A protein surface made of both loops and helices poses a mixed chemical problem. A binder must cover nonpolar side chains while replacing the hydrogen bonds that buried polar groups once made with water. Here the surface belongs to a DUF4325 domain-containing protein from Skermanella, and the binder is a 64-residue minibinder with two helices. Every structure and binding outcome below is a computed prediction, not a measurement.

Target sequence: MIRIDIGKDFSQVTGGRRRDSGAHSAEAFRDDLLVPALRRGGRVVVDITGPSYSMAWLEEAFGALQDLGFTSEDLSDRLEIEAKGDYRYTAEAIRGYILRSDPVVSSTE

Starting binder: SESEEEIEELERLERMLMRMLRILERMRRKATSPEEQEAIVRMEFFLLQLYYAVRDILRRRRRQ

In silico complex, binder last:
């Protein structure tokens, strides 16, 4: 089992979608922490409590995992989003991105 | 009915929150200072929580 605490292991302040947008991008989180953890094959727990997140950041960090070769069944079985208090609503948004289950579309409407 | 009226009000709130989120997304993309970007991200974060809270209430009400 691998545990990632976004606030402690990455940043309390989240940036833009891509690395070239600046510090603490969603692409950096996904490619440097999340995907490597998932590629180890075991259970991954991501604690999201603490930081503030834009929709674009969440969509980039979590919304393209199936494009990287992880199946929805694999992600549902192995990737757990942990959240305290009102962060449970943010976790619902994240699960929608991970599983492509009625996700909130960030910038296209 | 009172229940139908309440559902309609929540649906209206859901649409309003989504409009506000889209406005904030546009503002965030245009913001040039880190301080402004952080403030907009905080607003977007809170509104997204409210949006999903409203959806949760609607889901429960529609099962009845």
């Amino acid at each position: 089992m691998i545990r990632i605490d976004i606030g402690k292991d990455f940043s309390q302040v989240t940036g833009g979608r891509r690395r070239d947008s600046g510090a603490h991008s969603a692409e950096a989180f996904r490619d440097d922490l999340l995907v490597p953890a998932l590629r180890r094959g075991g259970r991954v727990v991501v604690d999201i409590t603490g930081p503030s997140y834009s929709m674009a950041w969440l969509e980039e960090a979590f919304g393209a995992l199936q494009d990287l070769g992880f199946t929805s069944e694999d992600l549902s079985d192995r990737l757990e989003i942990e959240a305290k208090g009102d962060y449970r609503y943010t976790a619902e948004a994240i699960r929608g991105y991970i599983l492509r289950s009625d996700p909130v579309v960030s910038s296209t409407e | 009915s009172e229940s139908e009226e309440e559902i309609e009000e929540l649906e209206r709130l859901e649409r309003m929150l989504m409009r506000m989120l889209r406005i904030l997304e546009r503002m965030r993309r245009k913001a040039t200072s880190p301080e402004e970007q952080e403030a907009i991200v905080r607003m977007e974060f809170f509104l997204l929580q409210l949006y999903y809270a409203v959806r949760d209430i609607l889901r429960r009400r529609r099962r009845q």

The binder's first helix lies against target Met55, Ala56 and Val104. Its second runs from the target's Ser52–Ser54 loop to the helical patch around Tyr89. Each step modifies the current lead, initially the starting design, and is compared with it. Replacements always refer to the binder.

## Step 1: Arg22Gln + Phe45Glu

Binder Arg22 has no steady partner, while Phe45 rests against target Ser52, Tyr53 and Tyr87. Think of this pair as a large downgrade to predicted binding. The variant cannot be placed reliably and is discarded. A carboxylate between aromatic rings would probably be costly to strip of water.

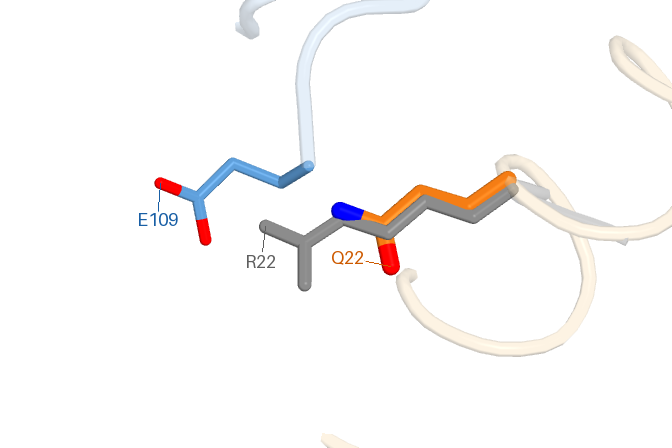
Arg22Gln near target Glu109, overlaid on the earlier pose, with the old side chain gray, the new one orange and the target blue. Each close-up shows one of several predicted models, with close polar atoms joined by dashes; the discussion ignores those that don't recur across predictions.

## Step 2: Met18Arg + Phe45Met + Gln49Met

Binder Met18 touches target Val104, and Phe45 fills its aromatic niche. Gln49 touches target Tyr89 and hydrogen-bonds to Thr90 and the Asp86 backbone. In this mutant, predicted binding is diminished, so the lead stands. Arg18 meets target Val105 instead, Met45 misses Tyr53, and Met49 reaches Tyr87 but forms no hydrogen bonds. Any of these changes could contribute.

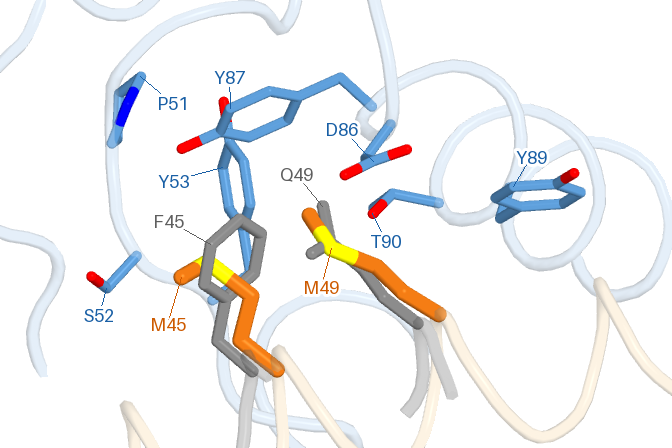
Gln49Met and Phe45Met among target Ser52, Tyr53, Asp86, Tyr87 and Tyr89.

## Step 3: Met18Ile + Val41Ser + Phe45Leu

Binder Val41 covers the target's Ser52–Ser54 loop beside Phe45, while Met18 meets target Val104. The variant is dropped, as it is predicted to bind far worse. No dependable arrangement emerges. Shrinking neighbors on one helix face may remove too much nonpolar cover from the loop.

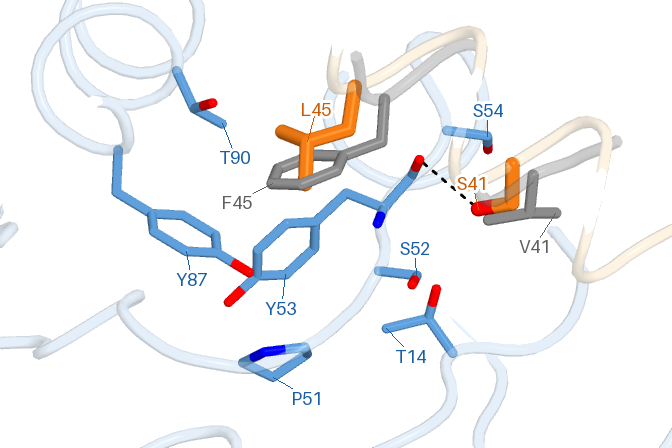
Phe45Leu and Val41Ser beside target Ser52, Tyr53, Ser54 and Tyr87.

## Step 4: Glu25Thr + Phe45Gly + Gln49Tyr

Binder Glu25 lies against target Met55 and hydrogen-bonds to the Ala56 backbone, while Phe45 and Gln49 span target Ser52 to Thr90. As a result of these replacements, much predicted affinity is lost, and none is kept. The docking becomes uncertain. Threonine may be too short to reach the backbone, and glycine tends to destabilize helices.

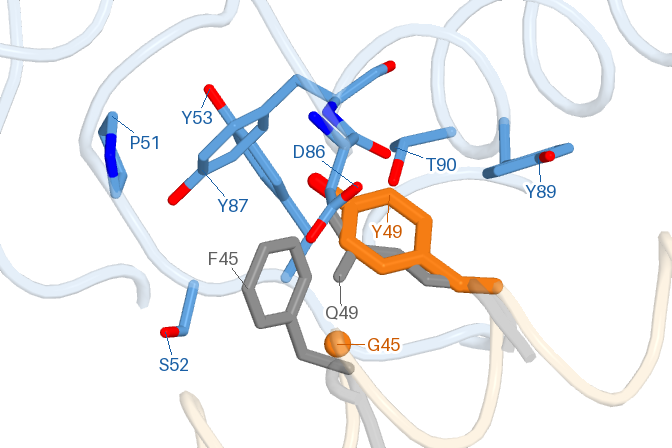
Gln49Tyr and Phe45Gly near target Tyr53, Asp86, Tyr87 and Thr90.

## Step 5: Met18Val + Arg22Trp + Leu48Trp

Binder Met18 and Leu48 touch target Val104 and Met55 respectively; Arg22 is free. This form is predicted to grip the target far less tightly and is set aside. Its position is unresolved, but tryptophan at 48 could plausibly crowd target Met55.

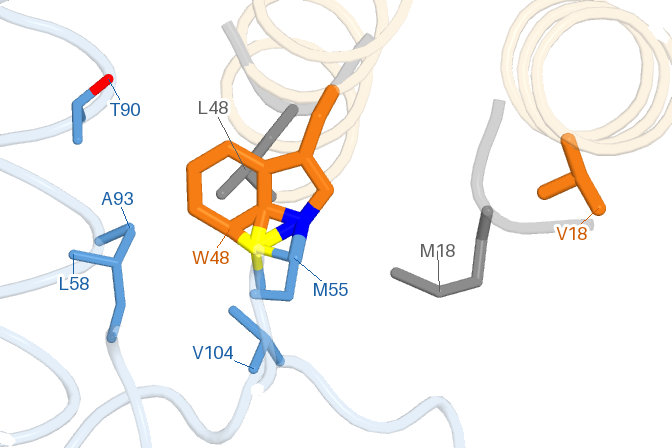
Leu48Trp and Met18Val with target Met55, Leu58 and Val104.

## Step 6: Glu44Pro + Tyr52Phe + Arg55Ala

Binder Glu44 touches target Ser54 and hydrogen-bonds to the Met55 backbone. Binder Tyr52 sits among target Tyr89, Glu92, Ala93 and Val104, and binder Arg55 forms a salt bridge with target Asp102. This set amounts to a severe downgrade in modelled binding and is rejected. No credible complex forms. Proline probably distorts the helix, and neither it nor alanine can supply the original polar bonds.

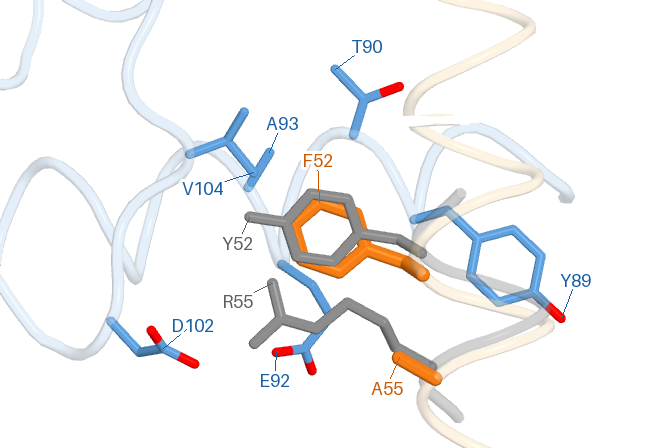
Tyr52Phe and Arg55Ala overlaid on the earlier pose, near target Tyr89, Asp102 and Val104.

## Step 7: Glu25Met + Asp56Tyr

Binder Glu25 bonds to the target's Ala56 backbone, whereas binder Asp56 only grazes target Tyr89. Predicted binding is greatly diminished in this mutant, leaving the lead unchanged. Tyr56 gains contact with target Tyr89 and Glu92, but Met25 has no steady partner. The binder shifts, and its Leu21 leaves target Met55. The added ring apparently fails to compensate for the missing polar anchor.

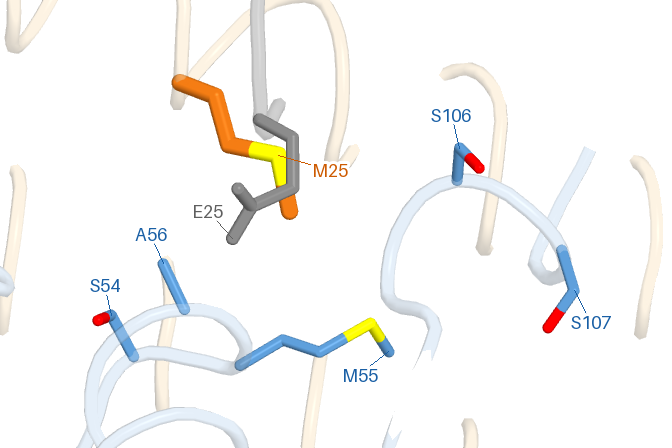
Glu25Met beside target Ser54, Met55 and Ala56.

## Step 8: Leu21Lys + Glu25Asp + Glu38Asp

Binder Leu21 and Glu25 both touch target Met55, and Glu38 brushes target Val13. The variant is predicted to bind much worse and is dropped. It finds no settled placement. Lysine brings charge to a nonpolar contact, and aspartate, one carbon shorter than glutamate, may fall short of the target backbone.

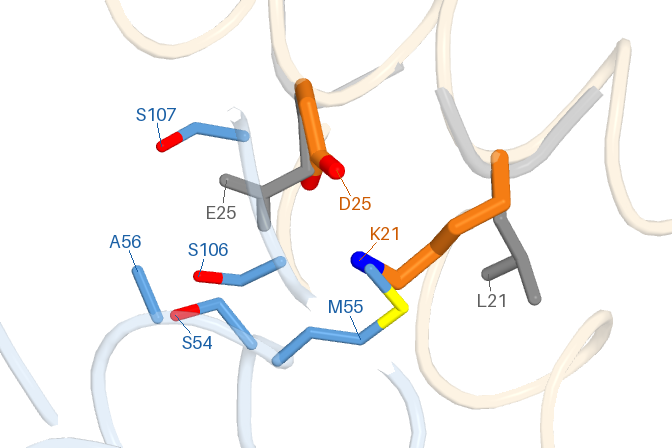
Glu25Asp and Leu21Lys overlaid on the earlier pose, beside target Met55 and Ala56.

## Step 9: Phe45Val + Arg55Lys

Binder Phe45 meets target Ser52, Tyr53 and Tyr87, and binder Arg55 pairs with target Asp102. With these replacements, predicted affinity falls steeply, so neither is retained. The binder docks differently, Val45 misses target Tyr53, and Lys55 has no lasting contact. Keeping the charge may be insufficient without arginine's reach and forked tip.

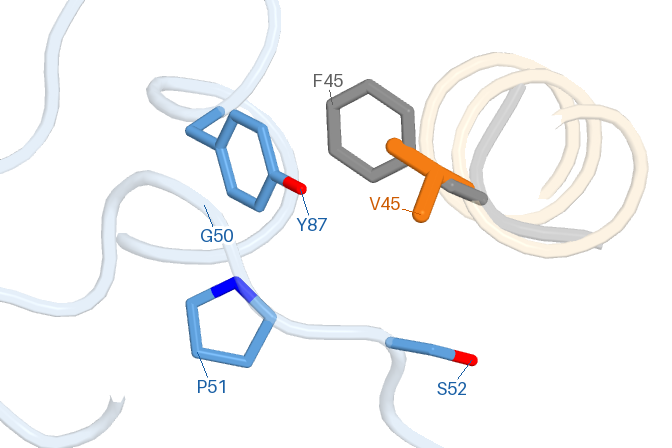
Phe45Val near target Ser52 and Tyr87, with the old binder laid onto the new pose.

## Step 10: Arg28Phe + Pro34Glu

Binder Arg28 skims target Ser54 and Ala56, and Pro34 has no steady target contact. This form is predicted to grip more tightly and becomes the current lead, carrying both replacements forward.

Phe28 lies against target Gly16, where the absence of a side chain probably lets a flat ring approach the backbone. Glu34 remains free, though it could influence the helix. Binder Met18 moves from target Val104 to Met55, and Arg22 bonds to the target's Ser106 backbone, while Gln49 loses its bond to target Thr90.

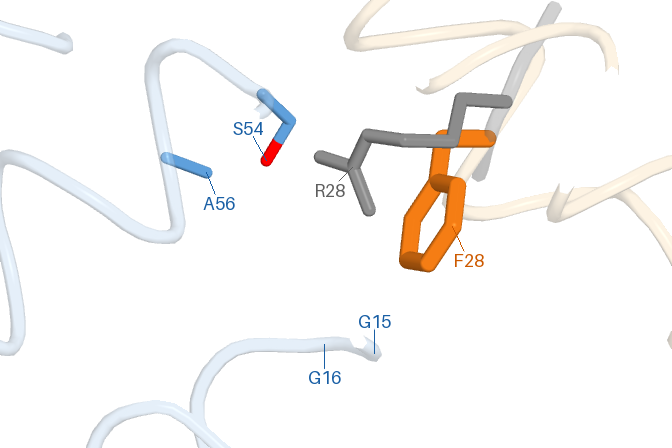
Arg28Phe with target Gly15, Gly16, Ser54 and Ala56.

## Step 11: Glu25Gln + Phe45Tyr

In the current lead, Glu25 still bonds to the target's Ala56 backbone and Phe45 keeps its niche. Think of these modest chemical changes as a major predicted downgrade; both are discarded. The complex is poorly defined. Neutral glutamine may accept the backbone hydrogen bond less well, or the tyrosine hydroxyl may lack room.

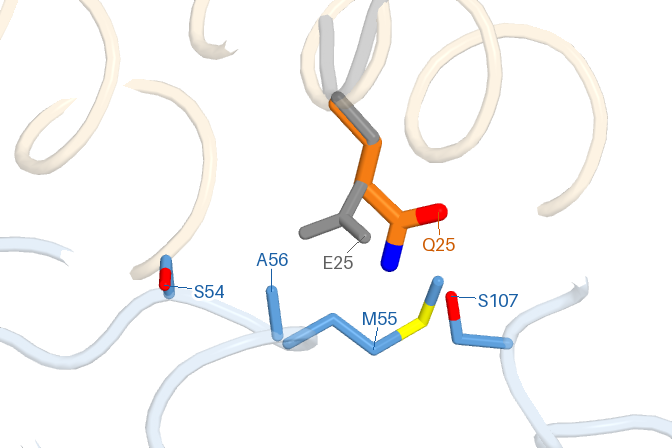
Glu25Gln overlaid on the earlier pose, next to target Met55 and Ala56.

## Step 12: Arg22Pro + Glu25Gln + Tyr52Phe

Binder Arg22 now bonds to the backbone of target Val104 and Ser106, Glu25 to that of Ala56, and Tyr52 to target Asp102. The mutant's predicted binding is sharply diminished, and the lead stays. No trustworthy pose results. Each replacement threatens hydrogen bonding, and proline likely disrupts the first helix too.

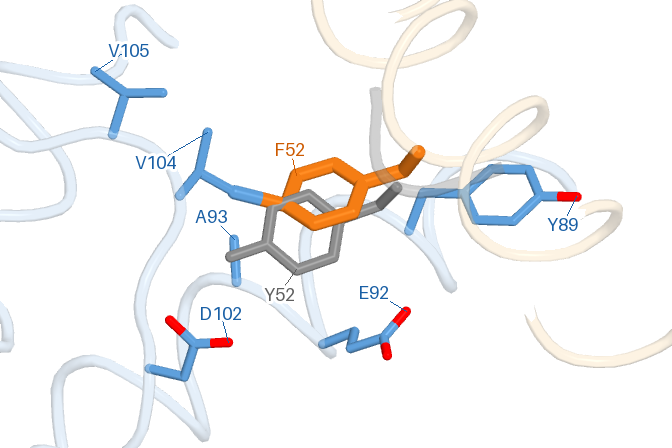
Tyr52Phe among target Tyr89, Glu92, Ala93, Asp102 and Val104.

## Step 13: Glu38Val + Phe45Lys

Binder Glu38 rests on target Val13, and Phe45 on target Ser52, Tyr53 and Tyr87. The variant is dropped, with far poorer predicted binding. Its placement is again uncertain. Together with step 1, this suggests that a charge of either sign suits position 45 badly.

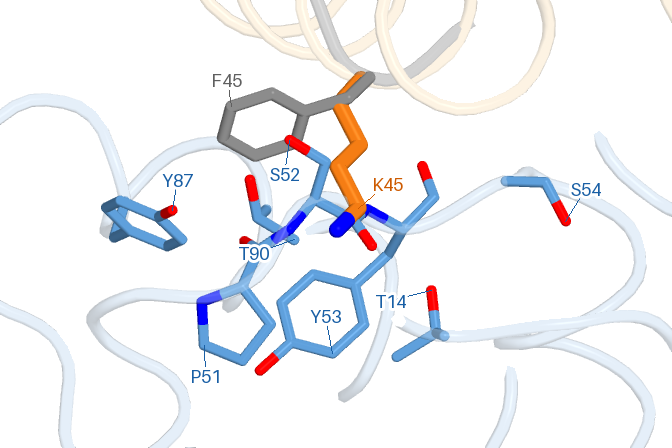
Phe45Lys overlaid on the earlier pose, near target Ser52, Tyr53 and Tyr87.

## Step 14: Arg22Lys + Arg29Glu + Phe45Ser

Binder Arg22 bonds to the target's backbone, Arg29 forms a salt bridge with target Glu109, and Phe45 occupies its usual niche. As a result of these replacements, predicted affinity is gained, and all three enter the current lead.

Ser45 touches target Ser52 and hydrogen-bonds to the Tyr53 backbone through both its hydroxyl and its main chain. Binder Glu25 adds a bond to the target's Met55 backbone, though Gln49 loses its bond to target Asp86. Lys22 touches target Ser107, and Glu29 is free.

Serine's small size may let the loop approach while its hydroxyl satisfies the backbone, a combination none of the earlier substitutes offered. Its share of the gain is not isolated, however.

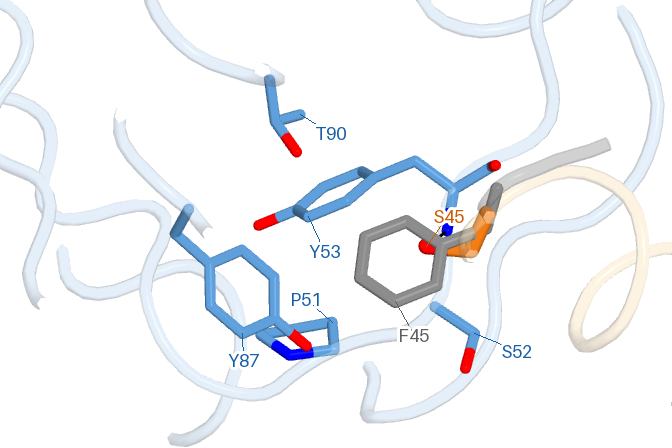
Phe45Ser beside target Ser52, Tyr53 and Tyr87.

## Step 15: Gln49Met + Tyr52Phe

Binder Gln49 touches target Asp86 and Tyr89 and bonds to Thr90, while binder Tyr52 contacts target Tyr89, Glu92, Ala93 and Val104. This form is predicted to grip about as tightly, so it is not adopted. Phe52 keeps the same neighbors, suggesting that the hydroxyl is dispensable here. Met49 gives up the hydrogen bond but reaches target Tyr87, perhaps an even exchange.

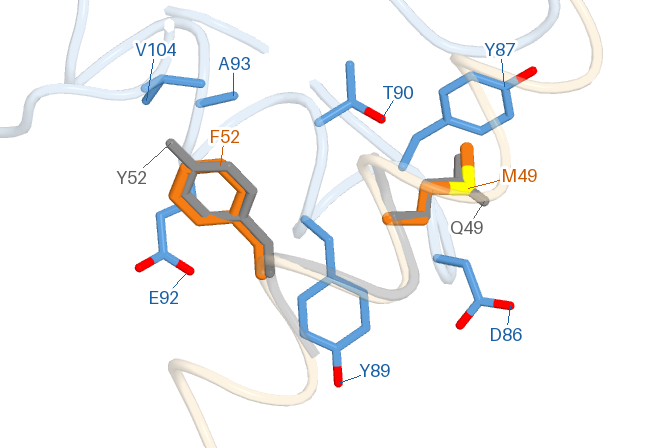
Tyr52Phe and Gln49Met with target Asp86, Tyr87, Tyr89, Thr90 and Ala93.

## Step 16: Glu25Met + Glu38Lys + Arg42Ser

Binder Glu25 bonds to the backbone of target Met55 and Ala56. Glu38 touches target Val13, and Arg42 grazes target Val13 and Ser52. Think of the combination as a large predicted downgrade, which is not carried forward. Met25 touches target Met55, Glu59 and Ser107, but Lys38 and Ser42 are unengaged. The binder shifts, taking Phe28 off target Gly16. As in step 7, glutamate's bonds may have held the helix in register.

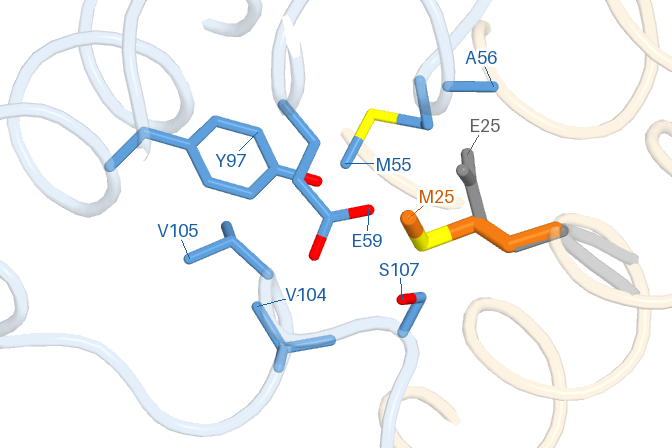
Glu25Met near target Met55, Glu59 and Ser107, with the old binder laid onto the new pose.

## Step 17: Met18Gly + Glu25Lys + Phe28Arg

Along the first helix, Met18 covers target Met55 and Val104, Glu25 holds the target backbone, and Phe28 covers target Gly15 and Gly16. Modelled binding is heavily diminished, and the mutant is rejected. Gly18 loses contact, Lys25 merely brushes target Glu109, and Arg28 moves to target Ser54. Binder Ser45 also loses its main-chain bond to target Tyr53, suggesting that the two helices support each other's fit.

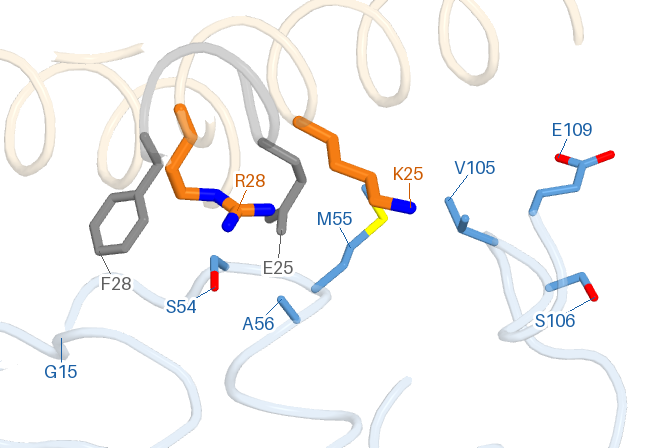
Glu25Lys and Phe28Arg with target Gly15, Ser54, Met55 and Glu109.

## Step 18: Tyr51His + Tyr52Leu

Both binder tyrosines touch target Val104, and Tyr52 also meets target Tyr89, Glu92 and Ala93. The variant is predicted to bind worse and is dropped. His51 scarcely reaches Val104, Leu52 misses Glu92, and binder Gln49 loses target Tyr89 and Thr90. Smaller side chains probably cover this patch less completely.

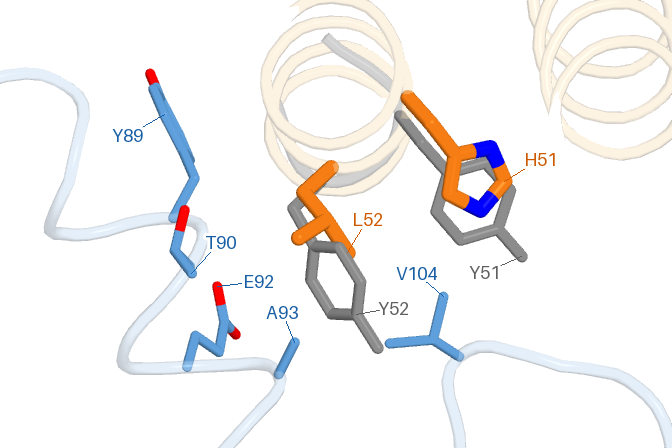
Tyr52Leu and Tyr51His near target Tyr89, Glu92, Ala93 and Val104.

## Step 19: Tyr52Phe + Asp56Tyr

Binder Tyr52 lies between target Tyr89 and Val104, while binder Asp56 lightly touches target Tyr89. With these replacements, some predicted affinity is lost, and the lead is unchanged. Tyr56 meets target Tyr89 and Glu92, while Phe52 turns toward target Leu58 and Thr90. Binder Met18 leaves target Val104, and Ser45 loses packing against target Tyr53. Since Phe52 was tolerated in step 15, the added bulk at 56 is the likelier cause.

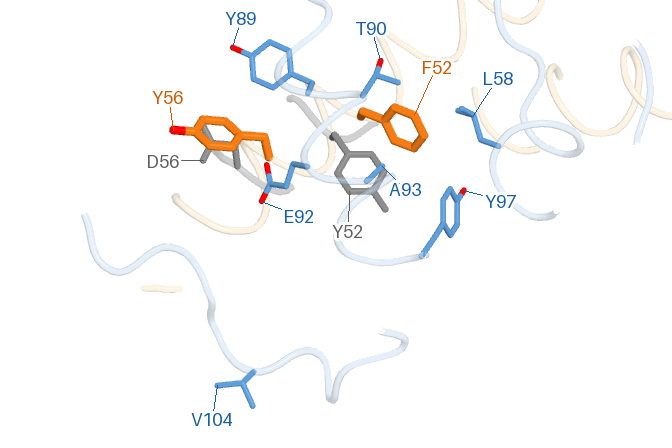
Tyr52Phe and Asp56Tyr among target Leu58, Tyr89, Thr90 and Glu92.

## What the target asks of a binder

The best design comes from step 14. It carries Arg22Lys + Arg28Phe + Arg29Glu + Pro34Glu + Phe45Ser and is predicted to bind far better than the start, with a confidently modelled interface.

Final binder: SESEEEIEELERLERMLMRMLKILERMFEKATSEEEQEAIVRMESFLLQLYYAVRDILRRRRRQ

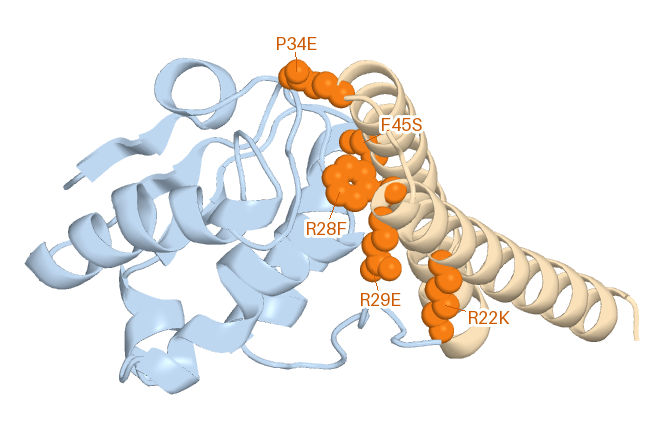
The final complex, with the target pale blue, the binder pale orange and side chains that differ from the start as orange spheres.

Because replacements were always grouped, individual roles remain inferences. The predictions favor polar partners for the target's exposed backbone at Tyr53, Met55 and Ala56, supplied by binder Ser45, Glu44 and Glu25. Every variant that replaced Glu25 fared far worse, even with aspartate or glutamine.

Around these bonds, they favor nonpolar cover: binder Met18 and Leu21 on target Met55, Val41 on the target's Ser52–Ser54 loop, and Phe28 over target Gly15 and Gly16. Large aromatic rings at binder positions 51 and 52 suit target Val104 and the Tyr89 patch, and position 49 appears to accept glutamine or methionine. Binder Arg55 and Arg59 complement target Asp102 and Glu92, although position 59 was never varied.

The predictions argue against charge at binder positions 21 and 45, extra bulk at 48 and 56, and proline or glycine within the contacting stretches of either helix.